# Antibody variants against Dictyostelium ubiquitin-related modifier 1 homolog

The antibody Fv covered a mixed surface on ubiquitin-related modifier 1 homolog from Dictyostelium discoideum: strands bearing aliphatic and charged side chains, loops rich in acidic residues, and a helix exposing leucine and phenylalanine.

Target: MKVKIELSGGLELLFDKKKVHEIEFSDKNEIPLKDLILYMRDNLLKERSELFVVDDTVRPGILVLINDADWELFGGISYNVEDKDTIIFISTLHGG

Starting design: VH: EVQLVQSGAEVKKPGSSVKVSCKASGGTFSDYEVSWVRQAPGQGLEWMGGIVLKGLATNYAQKFQGRVTITADESTSTAYMELSSLRSEDTAVYYCARRPGRKSGGPDFSWSWGQGTLVTVSS VL: NFMLTQPHSVSESPGKTVTISCTRSSGSFVSSLVYWYQQRPGSAPTTVIYRGDERPSGVPDRFSGSIDSSSNSASLTISGLKTEDEADYYCQSFDAFTLLRVFGGGTKLTVL

In silico complex, binder last:
């Protein structure tokens, strides 16, 4: 499966300023969003994991969109990510 | 291939309501999101609101909050927009735009537009 | 709330290249949430770019989209201009905080 991740609101700074990440999981057809988030923490994140992940979910103040819709409409952290999904993470803690 | 067909033009009096329909035809179409957009004569496009079919969650532009109601019926592949307390400045062409859910190649993010519905509000 | 500002009109000759800008007044563009629509006179809009730079099936590859973070602007570029490209063009973005969609004011493209 392939997943596109886009980071904004300053979160990209934690990922070496890379806003867009395209990830392939060749041995899977779906993964829990929780596992994608932990994968990003363990494999893509360059610094300060507490600004991205707290208690196996996103830090409070990070908005998550699944295919341009609020993740809460799909069960939030319990969503199963499918092939070619786009997941957008936006920090709300910013100076504009 | 899939076409969006809207209900016909309407002439309304101030203070009344209008309900415009938008039906997908020509195949099976799973809507992920439906938006309603209007265009007053000689003006640009204005987003009114939308509905996400997962959970039927609605969002409305502040300008229309309290006057607009957007609904969808997946069994008939039809979305509806109702605008109440009509005024002359509500005279516009009303478009639906639909984004399909998933196709065999994954999510489809391109918006398909209906033909538009002219609503004329005159005293 | 943010605004999307587009030039009111642009013109260029057949075969040339034109770029239509869309500047966001506050907050950064998220490229996956940027769309461009073409509207010919008397017709409904059609999508020509979605998610910043992707084309729907049937849209020629001479249409391209881009985002410039430093100017906080999105751009639609049309190369090899044809007379059939004469239309109004609208950018659109999504406000993830309010879950609202915002259109630019539109740009009339004239192909001379």

All structures and outcomes here were computed predictions, with nothing measured. Binder residues carry H: (heavy) or L: (light) and are numbered sequentially along each chain; target residues have no prefix.

## 1. H:G101V

H:Gly101, in CDR-H3, had no steady target contact. With H:G101V, predicted binding improved over the starting design, and the mutation was carried forward. The valine packed against Phe74 and its backbone hydrogen-bonded to Asn67, suggesting that a side chain both covered the ring and steadied the loop. Elsewhere, L:Arg51 gained hydrogen bonds while H:Arg102 lost contacts.

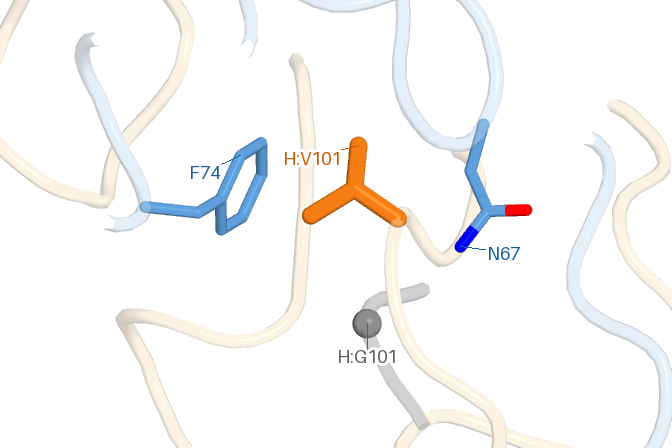
H:G101V beside Asn67 and Phe74, with the old binder laid onto the new pose, the old residue gray, the new orange and target residues blue. Here and below, any dashes link polar atoms that lie close in one sampled model; the discussion ignores those that don't recur across predictions.

## 2. H:F109W

H:Phe109, in CDR-H3, rested against Asn67. The H:F109W variant's modelled affinity was lower than that of the running best. Tryptophan touched both Asn67 and Lys84, while H:Lys54 lost Phe74. The larger ring may have shifted the surrounding interface.

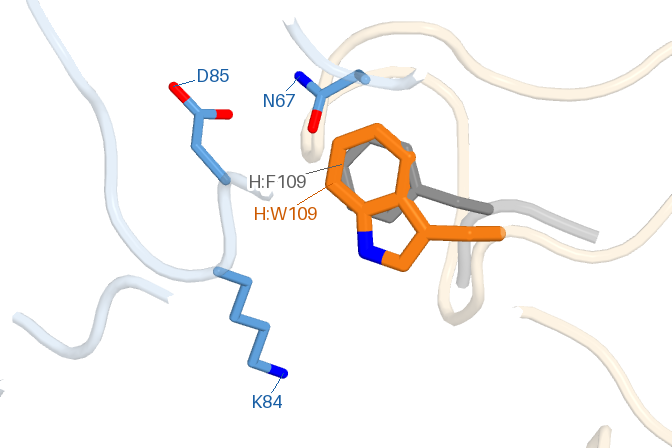
H:F109W with target Asn67, Lys84 and Asp85.

## 3. H:K54I and L:V30I

H:Lys54 in CDR-H2 lay against Phe74, and L:Val30 in CDR-L1 against Glu6 and Ile88. With both changed to isoleucine, the complex was expected to be more stable, and the pair joined the running best. H:Ile54 covered Leu73 and Phe74, while L:Ile30 added Ser8 and Ile90. Both plausibly suited these nonpolar patches, but this design could not separate their contributions.

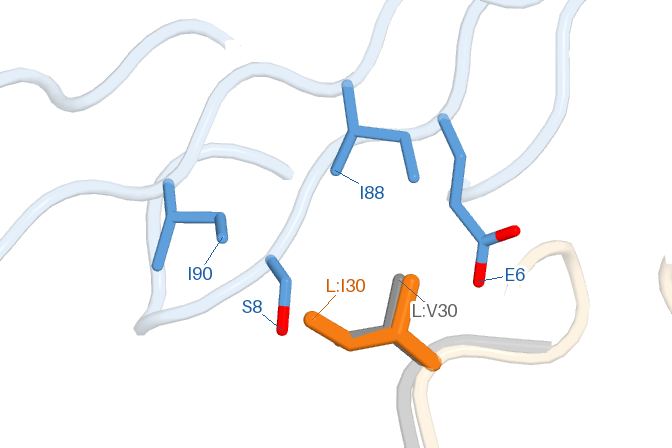
L:V30I with target Glu6, Ser8, Ile88 and Ile90.

## 4. L:F94L

L:Phe94, in CDR-L3, touched Leu65. According to the model, L:F94L likely enhanced binding, so it was kept. The leucine sat against Asp68 instead. Trading a nonpolar partner for a charged one did not readily explain the gain.

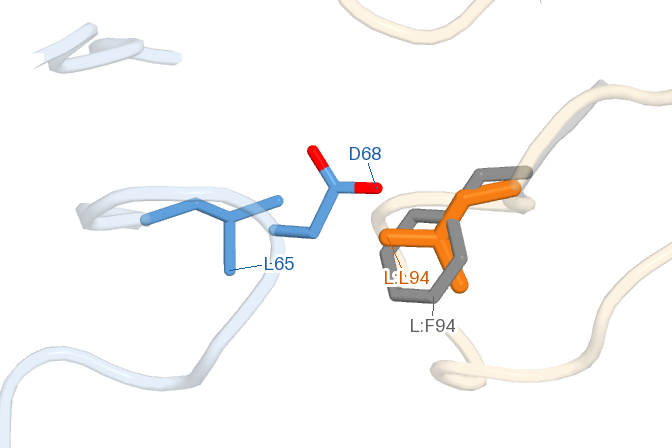
L:F94L with target Leu65 and Asp68.

## 5. H:V101N and H:F109Y

H:Val101 contacted Asn67 and Phe74, and H:Phe109 now touched Asn67 and Lys84. With H:V101N and H:F109Y, predicted binding held steady, and the running best stayed unchanged. Asparagine preserved valine's contacts and added a hydrogen bond to the Asn67 backbone; tyrosine touched only Asn67. The mutations may each have been neutral, or may have cancelled.

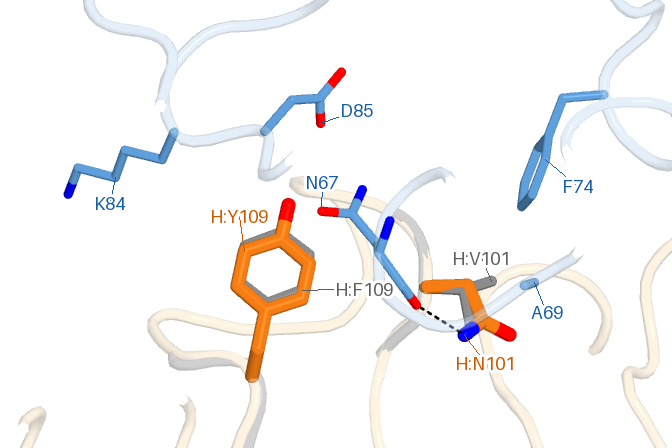
H:V101N and H:F109Y with target Asn67, Ala69, Phe74, Lys84 and Asp85.

## 6. H:A57I

H:Ala57, in CDR-H2, leaned on Leu73. The H:A57I variant's computed affinity seemed about the same as that of the running best. Isoleucine found no partner beyond Leu73, while H:Val52 lost Ala69 and H:Ile54 lost Phe74. The extra bulk perhaps only redistributed the loop's packing.

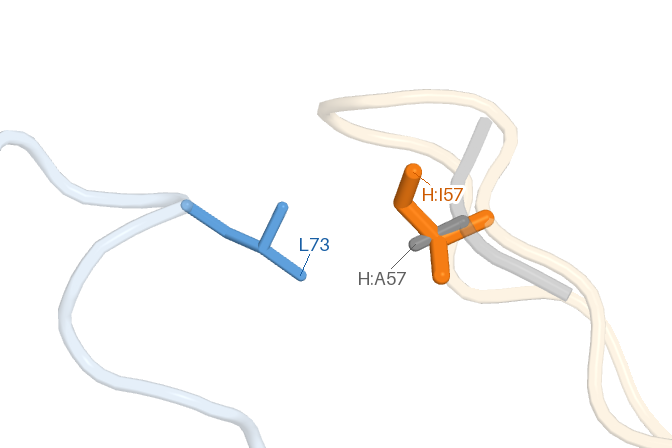
H:A57I beside target Leu73.

## 7. H:V101Q and L:I30V

H:Val101 engaged Asn67 and Phe74, while L:Ile30 spanned Glu6, Ser8, Ile88 and Ile90. Given H:V101Q and L:I30V, the complex was expected to be about as stable as before, and neither was kept. Glutamine retained the backbone hydrogen bond and the Phe74 contact, which may have mattered more than residue identity. L:Val30 gave up Ser8 and Ile90, with no evident net cost in this pairing.

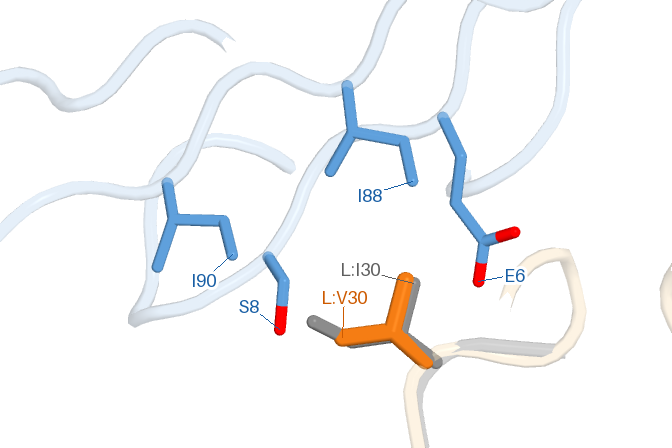
L:I30V with target Glu6, Ser8, Ile88 and Ile90.

## 8. H:G55I

H:Gly55, in CDR-H2, only grazed Leu73. The model indicated that H:G55I likely diminished binding. Isoleucine did settle against Leu73, but H:Val52 lost Ala69 and H:Arg99 lost its salt bridge to Asp68. Glycine may have allowed a loop shape that a branched residue disfavored.

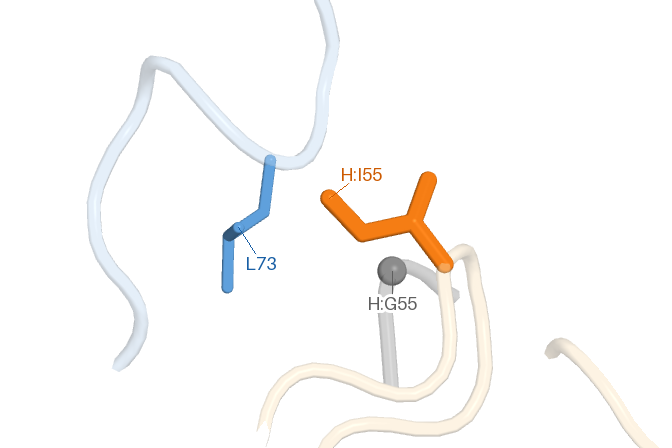
H:G55I beside target Leu73.

## 9. L:A96I

L:Ala96, in CDR-L3, made marginal contact with Leu63, Leu65 and Ile90. With L:A96I, predicted binding stayed level with the running best. Isoleucine engaged Leu65 and Ile90, but L:Ile30 and L:Phe97 both lost Ile90, suggesting that it merely took over its neighbors' surface.

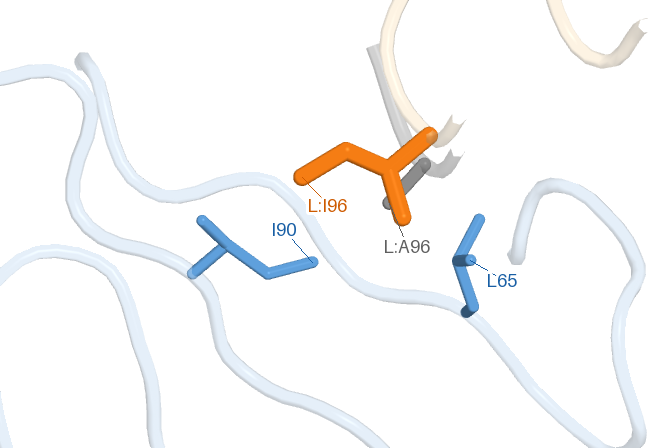
L:A96I with target Leu65 and Ile90.

## 10. H:E33M

H:Glu33, in CDR-H1, sat near the similarly charged Asp68. The H:E33M variant's modelled affinity roughly matched that of the running best. Methionine removed the like-charge pairing and lay against Asp68 and Ala69. Any benefit may have been offset by losses elsewhere, including the hydrogen bond from H:Arg99 to the Asn67 backbone.

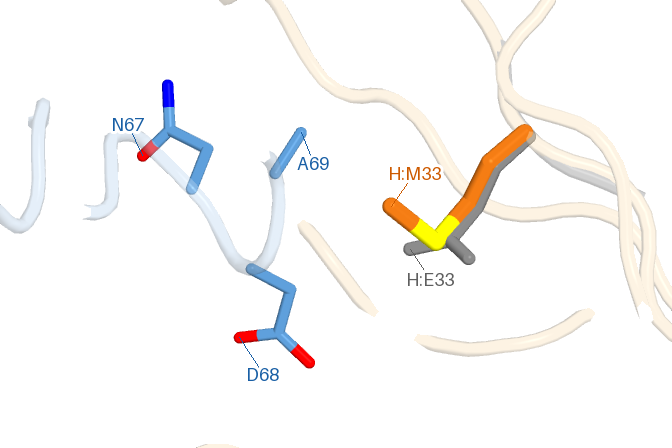
H:E33M with target Asn67, Asp68 and Ala69.

## 11. L:S32Y

L:Ser32, in CDR-L1, hydrogen-bonded to Lys4 and Glu6. Once the binder acquired L:S32Y, the complex was predicted to be about equally stable. Tyrosine kept the backbone bond to Glu6 and spread across Lys4, Ile5, Glu6, Val20 and Thr86. Broader packing apparently just compensated for the lost side-chain hydrogen bonds.

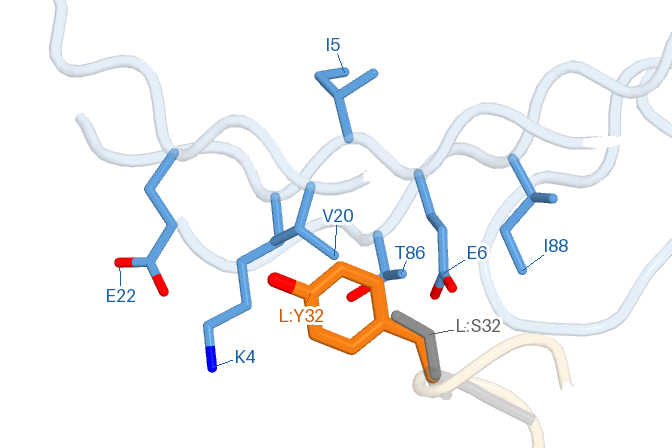
L:S32Y with target residues including Lys4, Ile5, Glu6, Val20 and Thr86.

## 12. L:R101N

L:Arg101, in CDR-L3, formed a salt bridge with Asp68. By the model's account, L:R101N likely had little effect on binding. Asparagine made no lasting target contact. The bridge may have been dispensable because H:Arg99 also paired with Asp68.

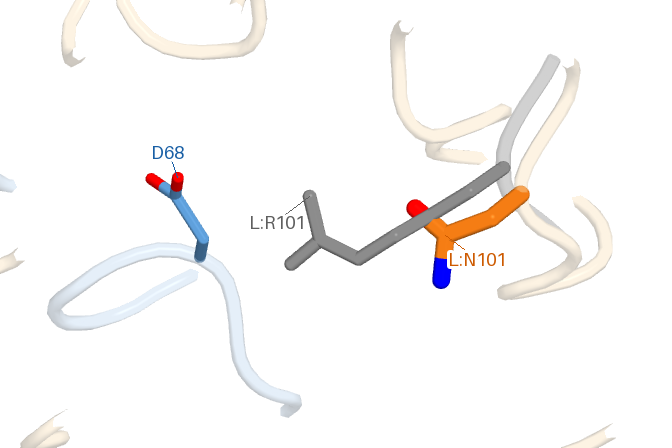
L:R101N beside target Asp68.

## 13. L:Y35M

L:Tyr35, in CDR-L1, hydrogen-bonded to Asp68. With L:Y35M, computed binding held steady versus the running best. Methionine only brushed Asp68. New packing, including L:Ser32 against Ile88 and L:Leu33 against Leu65, possibly made up for the missing bond.

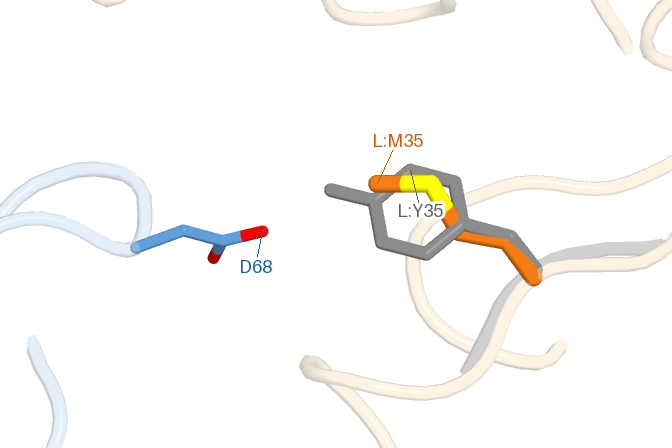
L:Y35M beside target Asp68.

## 14. H:F109D

H:Phe109 lay against Asn67 and Lys84. The H:F109D variant's predicted affinity appeared similar to that of the running best. Aspartate scarcely reached Asn67, and L:Arg51 exchanged its hydrogen bonds to Asn67 and Lys84 for a salt bridge with Asp68. A ring therefore seemed optional here.

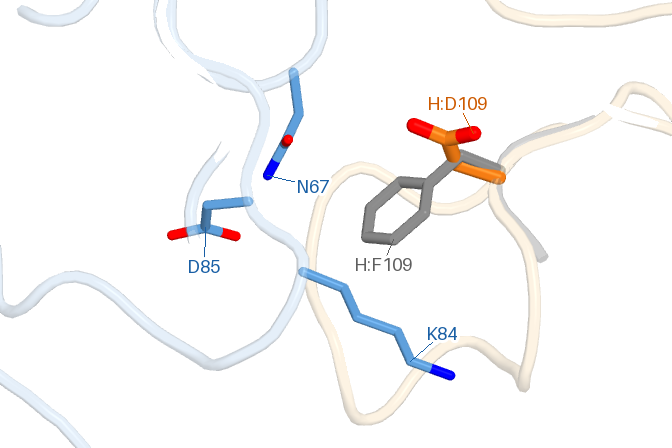
H:F109D with target Asn67, Lys84 and Asp85.

## The best design and what the target favored

Design 4 was the overall best, combining H:G101V, H:K54I, L:V30I and L:F94L. Its predicted binding was far better than that of the start, and its interface was modelled with confidence.

Final design: VH: EVQLVQSGAEVKKPGSSVKVSCKASGGTFSDYEVSWVRQAPGQGLEWMGGIVLIGLATNYAQKFQGRVTITADESTSTAYMELSSLRSEDTAVYYCARRPVRKSGGPDFSWSWGQGTLVTVSS VL: NFMLTQPHSVSESPGKTVTISCTRSSGSFISSLVYWYQQRPGSAPTTVIYRGDERPSGVPDRFSGSIDSSSNSASLTISGLKTEDEADYYCQSLDAFTLLRVFGGGTKLTVL

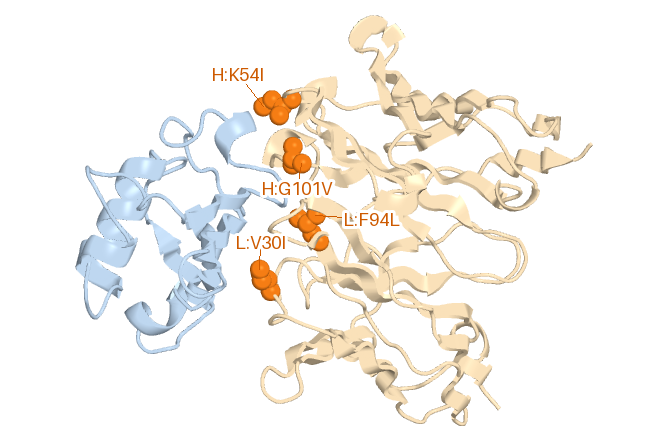
The final complex, with the target pale blue, the binder pale orange and side chains that differ from the start as orange spheres.

The predictions favored covering the helix at Leu73 and Phe74. At H:101, valine beat glycine, reaching Phe74 while its backbone bonded to Asn67; asparagine and glutamine kept those contacts in paired mutations. Isoleucines at H:54, over the helix, and L:30, over Ile88 and Ile90, were favored as a pair. At L:94, leucine was preferred to phenylalanine.

Polar contacts completed the modelled interface: L:Ser31 and L:Ser32 at Glu6, H:Arg99 at Asn67 and Asp68, and L:Arg51 at Asn67, Lys84 and Thr86. Of these, only L:Ser32 was varied, and it tolerated tyrosine. The bonds from L:Tyr35 and L:Arg101 to Asp68 each appeared expendable on their own.

The predictions argued against tryptophan at H:109 and against replacing H:Gly55 with isoleucine. Extra bulk at H:57, L:32 or L:96 brought no predicted gain, and in each case other binder residues lost contacts as the side chain grew.